# Side-chain swaps in a minibinder for a bacterial MarR family regulator

The starting design is a 94-residue minibinder that lays its first two helices against a helical face of its target, a bacterial transcriptional regulator of the MarR family. All structures and verdicts on binding here come from computation, not experiment.

Target sequence: MNHDRRYVLLLSNAQKRLRRHLEARAEAQAGISLVQAGALFALLRQDGALSTEVASQLDIAPSAMTGLADRMLRAGLLERRVDEQDKRINRLWLTTHGREVAALAQGELAPLNQTLAEGFSSEEMQVVSRWLTAVAQRFA

Starting design: SDLERVVNRVNRIFIPRVIRDLIDYLRASRRYPPDSPEVRRAKSELKWALISFLSVLKNFLEELREAGAPEEEIRRVEELYAATSAILKWVDSQ

Structure prediction before any mutation:
């Protein structure tokens, strides 16, 4: 292995392979995309959020959020409700089905994390966690 | 209540998943050798389902305790956690 290019190539390859695996698993287990899972998690934290708030959390363009929301509405995962104080504002709310799918997706995190940590000590994984957090913050 | 709805629906989803994966594992074990790709895959799916369910139950127990839920309700979820944990331990011993 070439150690001089290790971090950039290793991170890029790992992320691509992990994302491919997660997309396939989300589709197989819950019939959703990874970005839909992210939207469900955002609404678990803040049910009744604005589309713009969810888009910001997911770091996606407003046009992409519109399409995402429309697909999730048609799948019965969320619903739109008019804001009680300003009837020109629509907020996104989880349906009962949306909460079940979100719980399914949340439950997948534990076995995923066990798989990711396999073969490493808790101390080693703490270093990895600090590094990934630092990298994400440096390029925010 | 929202908590009661979450319990009922999560259990309706996770319990059937565990049962299906357990049945699939048992069927594969009868047909194929223990180290076959078929048995390894069925075992992996069952373990994934069990770990996922335990995680949801653990988080739910923490929420119930923080909310001061009735002891009987906490005990029922604890029993389900224990039963699910025992199945995972059995799978790991195979």
């Amino acid at each position: 292995m070439n150690h001089d290019r290790r971090y950039v190539l290793l991170l890029s390859n790992a992320q691509k392979r992990l994302r491919r695996h997660l997309e396939a698993r989300a589709e197989a287990q819950a019939g959703i995309s990874l970005v839909q899972a992210g939207a469900l998690f955002a609404l678990l934290r803040q049910d009744g959020a604005l589309s713009t708030e969810v888009a910001s959390q997911l770091d996606i363009a407003p046009s992409a959020m519109t399409g995402l929301a429309d697909r999730m509405l048609r799948a019965g995962l969320l619903e739109r409700r008019v804001d009680e104080q300003d009837k020109r504002i629509n907020r996104l709310w989880l349906t009962t089905h949306g909460r079940e799918v979100a719980a399914l997706a949340q439950g997948e995190l534990a076995p995923l994390n066990q798989t990711l940590a396999e073969g490493f000590s808790s101390e080693e994984m703490q270093v990895v966690s600090r590094w990934l957090t630092a990298v994400a913050q440096r390029f925010a | 209540s929202d908590l009661e709805r979450v319990v009922n629906r999560v259990n309706r989803i996770f319990i059937p998943r565990v049962i299906r994966d357990l049945i699939d594992y048992l069927r594969a074990s009868r047909r194929y050798p223990p180290d076959s790709p078929e048995v390894r895959r069925a075992k992996s799916e069952l373990k994934w389902a069990l770990i996922s369910f335990l995680s949801v139950l653990k988080n739910f127990l923490e929420e119930l305790r923080e909310a001061g839920a009735p002891e009987e309700e906490i005990r029922r979820v604890e029993e389900l956690y224990a039963a699910t944990s025992a199945i995972l331990k059995w799978v790991d011993s195979q």

On binder helix 1, R9, I13 and F14 cover target residues E100, A103 and L104, while R17 reaches the target's Q29 and E108. On helix 2, E45 pairs with target R25, and W48, I51 and S52 gather around target P111. Each step makes one or more swaps in the binder, beginning from the incumbent, the best design so far.

Step 1. S52G removes a side chain that hydrogen-bonds to the backbone of target G107 and rests against G107 and P111. By the model, the variant is less likely to bind than the incumbent. It has no reliable placement on the target; losing the hydroxyl and loosening the helix with glycine may both contribute.

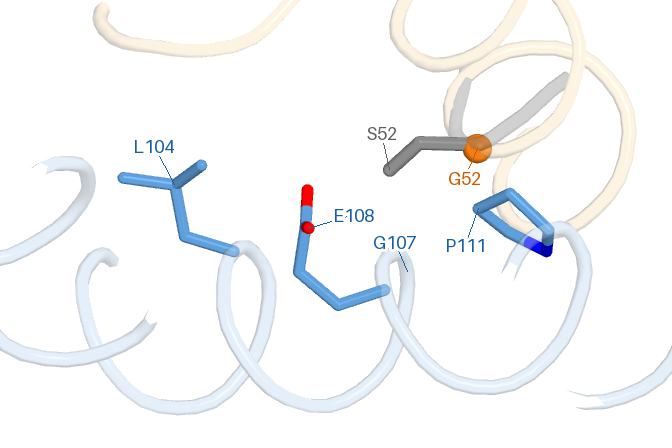
S52G laid onto the incumbent's pose, with the old side chain gray, the new residue orange, and target L104, G107, E108 and P111 blue. Dashes in these pictures mark polar contacts in a single prediction; the text follows the consensus of the predictions, so the two can differ.

Step 2. D2E lengthens an acidic residue in helix 1 that has no lasting contact with the target. Binding becomes less likely in the model. The pose is uncertain, and the starting contacts do not explain the loss.

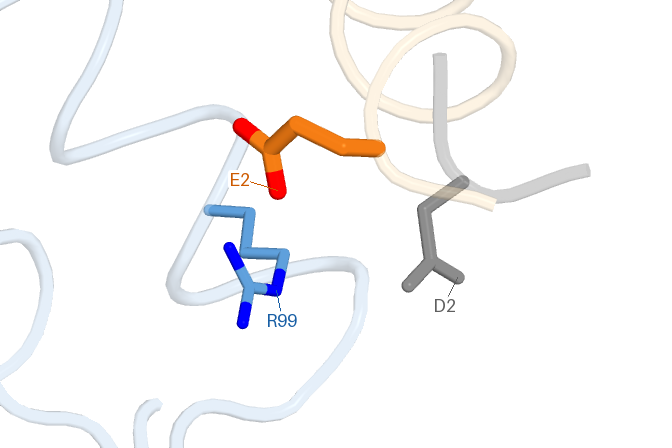
D2E overlaid on the incumbent's pose, near target R99.

Step 3. D2E comes with R17Q. D2 is unengaged, whereas R17 forms a salt bridge with target E108 and a hydrogen bond with Q29, despite lying near the positive R25. The model rates the pair less likely to bind and cannot place it firmly. Neutral glutamine would give up the salt bridge, but D2E alone already does harm.

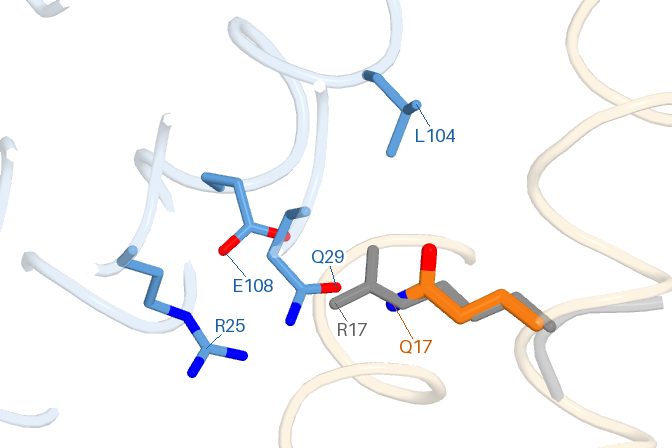
R17Q overlaid on the incumbent's pose, among target R25, Q29, L104 and E108.

Step 4. F14Y adds a hydroxyl to the ring lying on target A103 and L104, and R17Y replaces the partner of target Q29 and E108. This variant is less likely to bind, by the model. No dependable pose emerges. The missing positive charge is a plausible cause, though this step cannot separate the swaps.

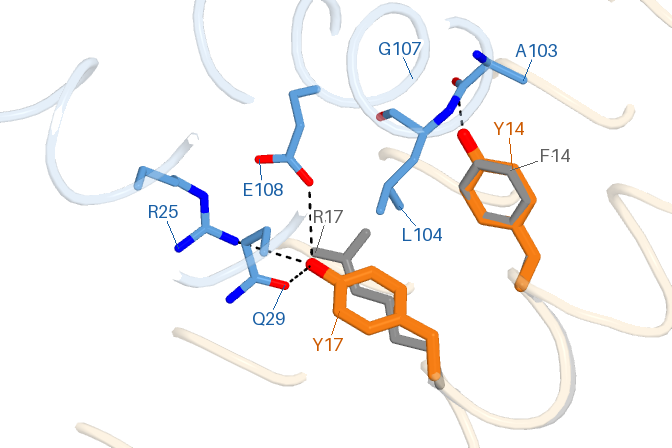
R17Y and F14Y with target R25, Q29, A103, L104 and E108.

Step 5. R9K exchanges the arginine resting on target E100 for another positive residue. The modelled chance of binding falls, and the binder's position becomes unclear. Since charge is preserved, arginine's reach or its flat guanidinium group may be what matters.

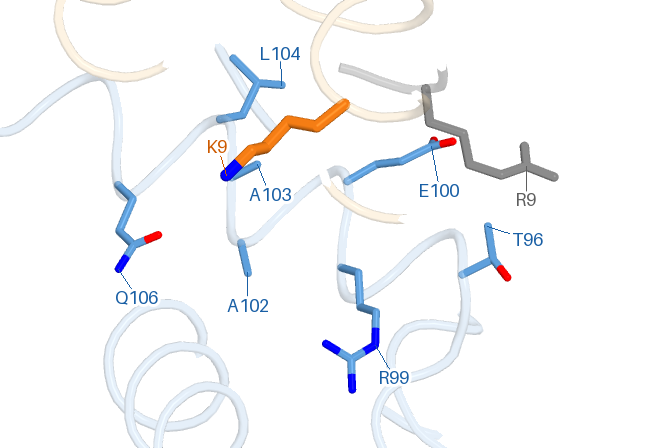
R9K overlaid on the incumbent's pose, with target residues including R99, E100 and A103.

Step 6. R17K alters the link to target Q29 and E108, while I51E puts an acid where isoleucine touches target A110, P111 and Q114. Together they make binding less likely, by the model, with no trustworthy pose. Lysine offers fewer hydrogen-bonding options, and glutamate is a poor match for alanine and proline, so either could be responsible.

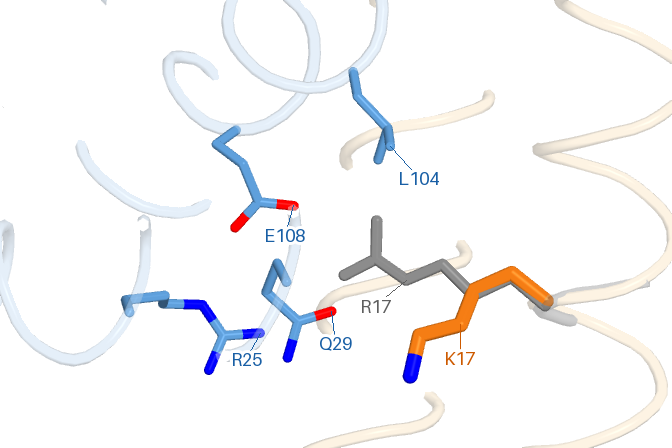
R17K overlaid on the incumbent's pose, beside target R25, Q29 and E108.

Step 7. R9K and F14Y change the residues lying on target E100 and on A103 and L104, respectively. The model finds the result less likely to bind and leaves its placement unresolved. R9K is unfavorable alone, so this says little about tyrosine.

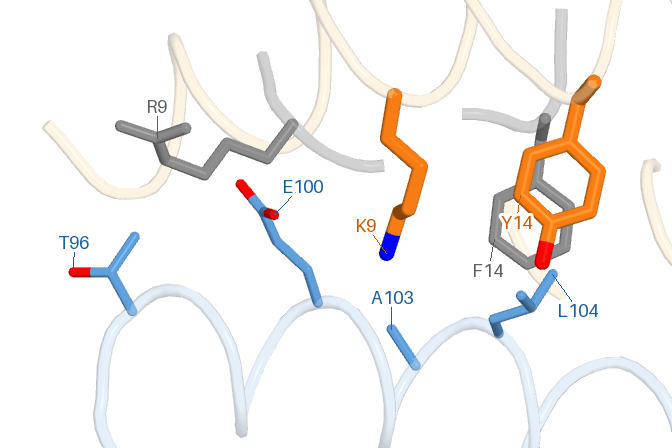
F14Y and R9K with target T96, E100, A103 and L104.

Step 8. W48I removes an indole that touches target R25, E108, P111 and L112 and hydrogen-bonds to E108; I51Y enlarges the residue on target A110, P111 and Q114. Binding is predicted to be less likely. There is no settled pose to inspect, but isoleucine lacks the indole's breadth and hydrogen-bond donor, and tyrosine may crowd its neighbors.

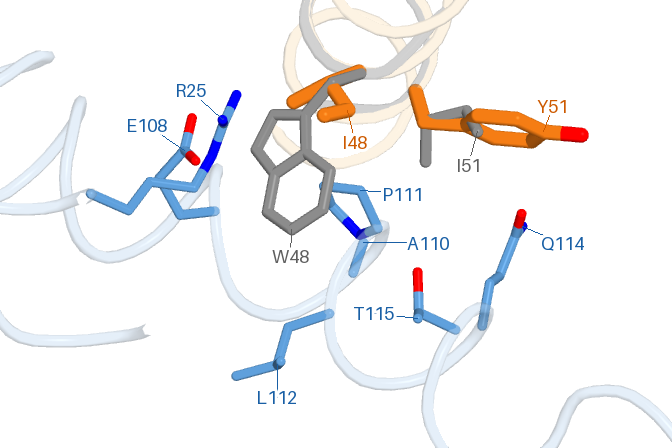
W48I and I51Y overlaid on the incumbent's pose, around target R25, E108, A110, P111, L112 and Q114.

Step 9. F14Y, at the ring on target A103 and L104, is paired with P16A, at a helix 1 proline with no persistent target contact. By the model, this design is far more likely to bind, and it becomes the incumbent. Y14 lies on target L104 and hydrogen-bonds to the backbone of L104 and E108. Binder V6 now meets target R99 and E100, and V10 meets E100, while binder I13 leaves E100 and W48 loses its packing against E108 and L112. Replacing proline probably regularizes helix 1, and the hydroxyl may help, but neither swap is tested alone.

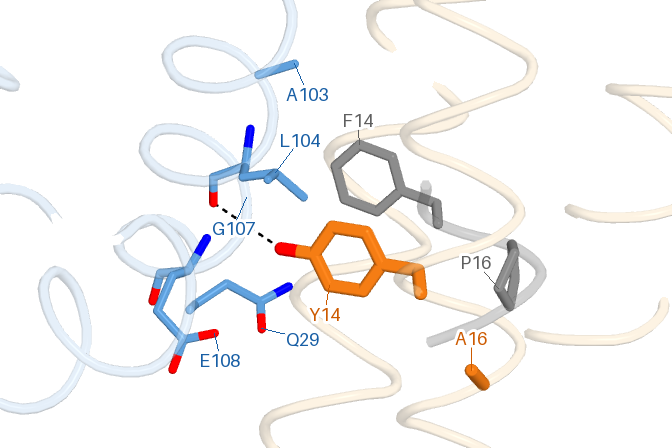
F14Y and P16A with target Q29, A103, L104, G107 and E108.

Step 10. I19A trims a helix 1 residue that makes no regular contact with the target. The variant is more likely to bind, by the model, and takes over as incumbent, carrying F14Y and P16A along. A19 also stays off the interface. Elsewhere, binder D2 gains a hydrogen bond to target T96, and W48 and I51 pick up packing on target L112 and A110, respectively. Binder Y14 loses its bonds to the target backbone, and V10 its contact with target L104. The effect looks indirect, perhaps a shift in how the helices sit.

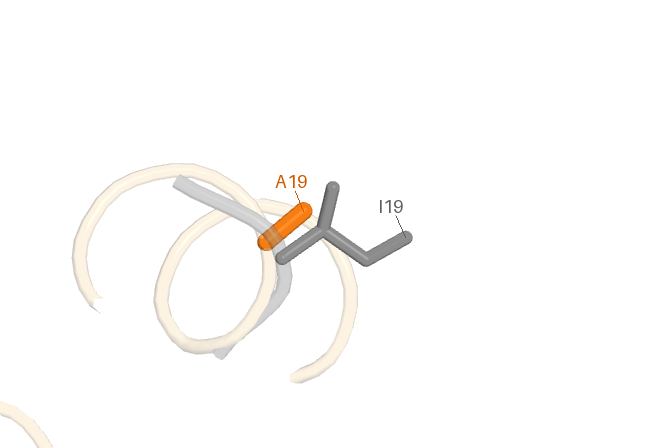
I19A, with no target residue near enough to draw.

Step 11. S52T adds a methyl to the serine that now hydrogen-bonds to target E108 and the G107 backbone and touches P111; N59Q extends a residue that only grazes target Q106. The model makes binding far less likely. T52 presses on G107 and E108 without either hydrogen bond, while Q59 remains marginal. Branching at position 52 is the likelier culprit, although it is not isolated here.

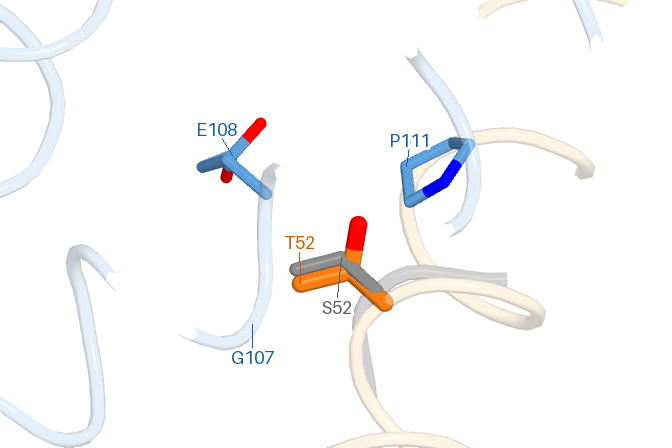
S52T against target G107, E108 and P111.

Step 12. R17Y, now alone, replaces the arginine that bridges to target E108 and both touches and hydrogen-bonds to Q29. The design is far less likely to bind, according to the model. Y17 reaches the Q29 backbone, but the salt bridge disappears, as does the bond from binder S52 to E108. Pairing with E108 apparently outweighs any repulsion from target R25.

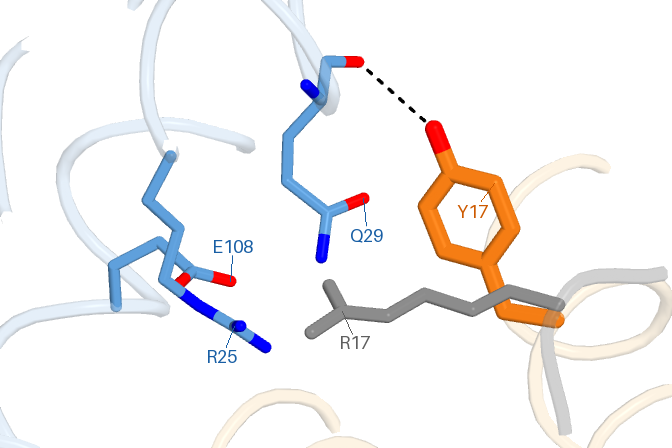
R17Y among target R25, Q29 and E108.

Step 13. D2E and R17Y are combined. In this incumbent, D2 rests on and hydrogen-bonds to target T96 and forms a salt bridge with R99, while R17 holds target Q29 and E108. Predicted binding is far less likely, with no secure pose. Given step 12, R17Y could be enough to account for that.

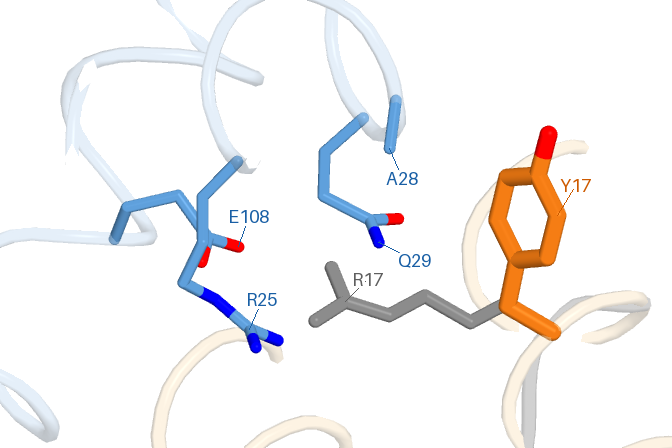
R17Y overlaid on the incumbent's pose, with target R25, A28, Q29 and E108.

Step 14. D2E alone lengthens the acid engaged with target T96 and R99. By the model, the variant is about as likely to bind as the incumbent, which stays. E2 makes the same contacts, suggesting that this helix end accommodates either acid. The contrast with step 2 shows that a swap's effect can depend on the rest of the design.

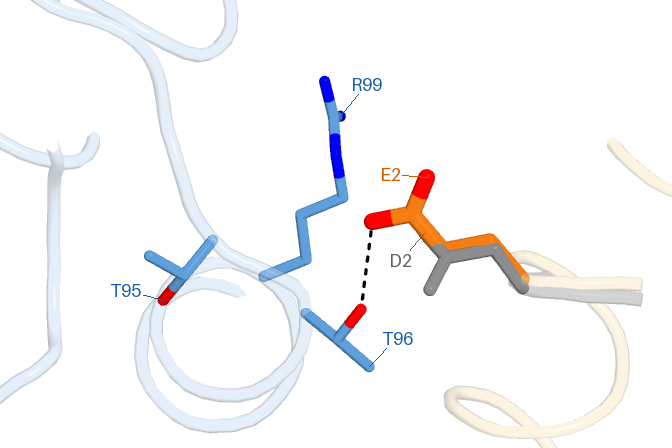
D2E beside target T95, T96 and R99.

Step 15. V6T adds polarity against target R99 and E100, and W48L replaces the indole that spans target R25, P111 and L112 and hydrogen-bonds to E108. The modelled likelihood of binding drops sharply. T6 keeps valine's contacts, but L48 reaches only P111. The salt bridge from binder E45 to target R25 and the hydrogen bond from binder D2 to target T96 also go. The contacts point toward the lost indole, though V6T may contribute.

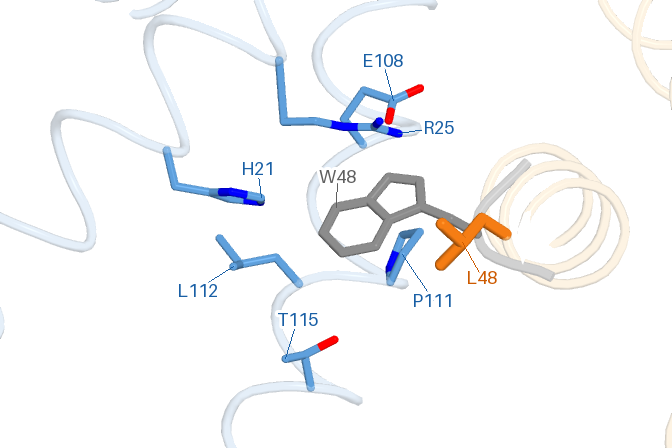
W48L with target H21, R25, E108, P111, L112 and T115.

Step 16. S52I puts a branched hydrocarbon in place of the serine bonded to target E108 and the G107 backbone. This leaves the design far less likely to bind, by the model. I52 touches G107, E108 and P111 but makes neither hydrogen bond, and binder E45 and W48 both lose target R25. Alongside glycine and threonine, this suggests a site needing both small size and a well-aimed hydroxyl.

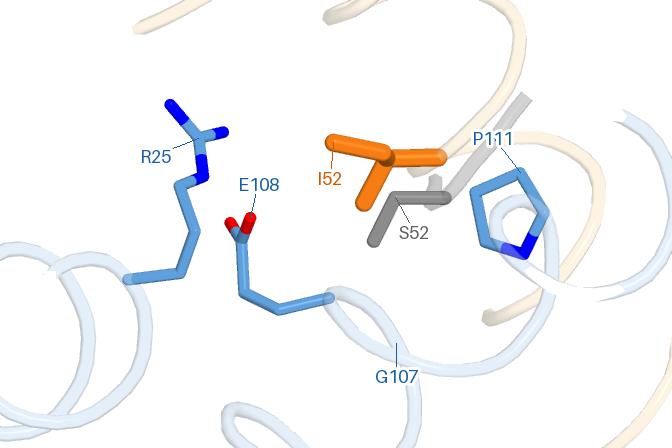
S52I with target R25, G107, E108 and P111.

Step 17. R17W sets a bulky neutral ring where arginine engages target Q29 and E108. The model judges binding far less likely and finds no convincing placement. Like glutamine and tyrosine, tryptophan cannot form the salt bridge, which is the probable cost.

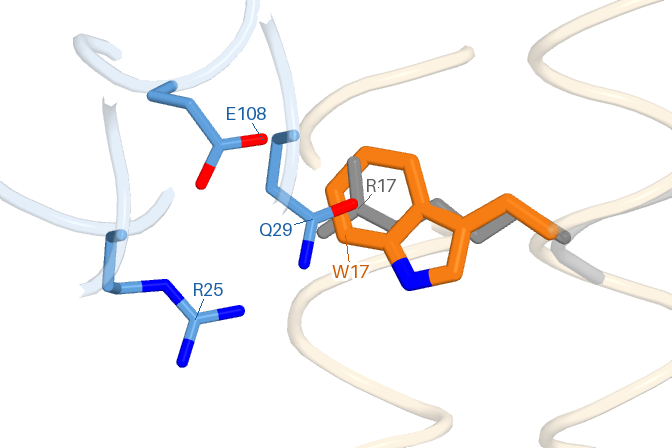
R17W overlaid on the incumbent's pose, near target R25, Q29 and E108.

Step 18. R9T shortens the residue on target E100, and S52Y enlarges the serine tucked against target G107, E108 and P111. The pair is far less likely to bind, by the model, and its pose is undetermined. Tyrosine probably cannot fit and threonine may fall short of E100, but their shares are unknown.

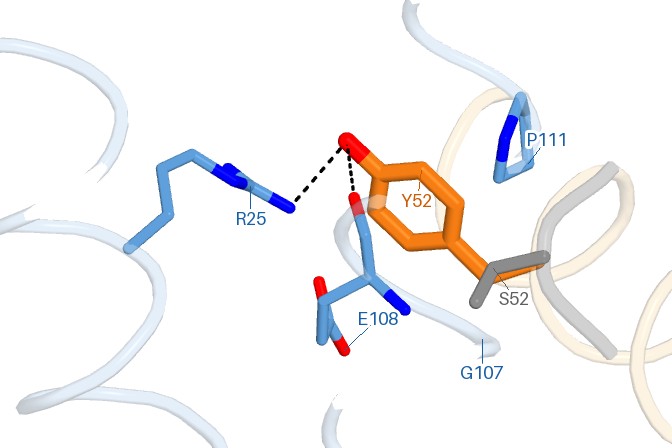
S52Y beside target R25, G107, E108 and P111.

The best design overall is the incumbent from step 10, carrying F14Y, P16A and I19A. By the model it is far more likely to bind than the start, and its interface is predicted with confidence.

Final design: SDLERVVNRVNRIYIARVARDLIDYLRASRRYPPDSPEVRRAKSELKWALISFLSVLKNFLEELREAGAPEEEIRRVEELYAATSAILKWVDSQ

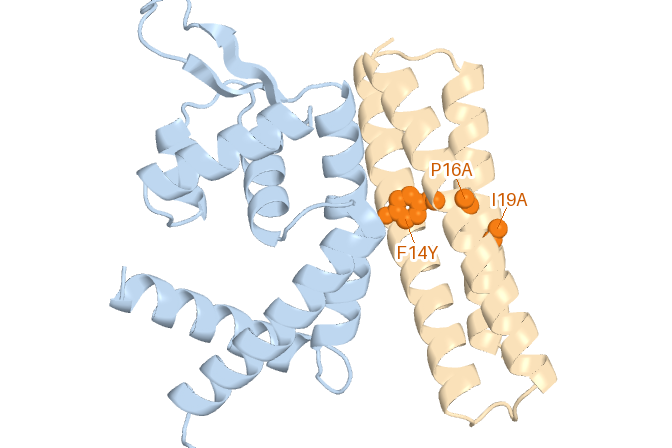
The final complex, with the target pale blue, the binder pale orange, and side chains that differ from the start as orange spheres.

The predictions favor a binder that surrounds target E108 with partners: arginine at 17 for a salt bridge, tryptophan at 48 for a hydrogen bond and broad cover of target R25, P111 and L112, and serine at 52 for a compact hydroxyl that also reaches the G107 backbone. Around these, the favored design has an acid at 45 facing target R25, isoleucine at 51 on target A110 and P111, and phenylalanine at 60 on target A103.

Along helix 1, it has either acid at 2 for target T96 and R99, V6, R9 and V10 over target E100, and I13 and Y14 on target L104. Away from the interface, the predictions favor alanine at 19 and, together with Y14, alanine instead of proline at 16. They argue against aromatics at 17, lysine at 9, and glycine or bulkier residues at 52. Smaller aliphatic residues at 48 also look worth avoiding, though that evidence comes only from paired swaps.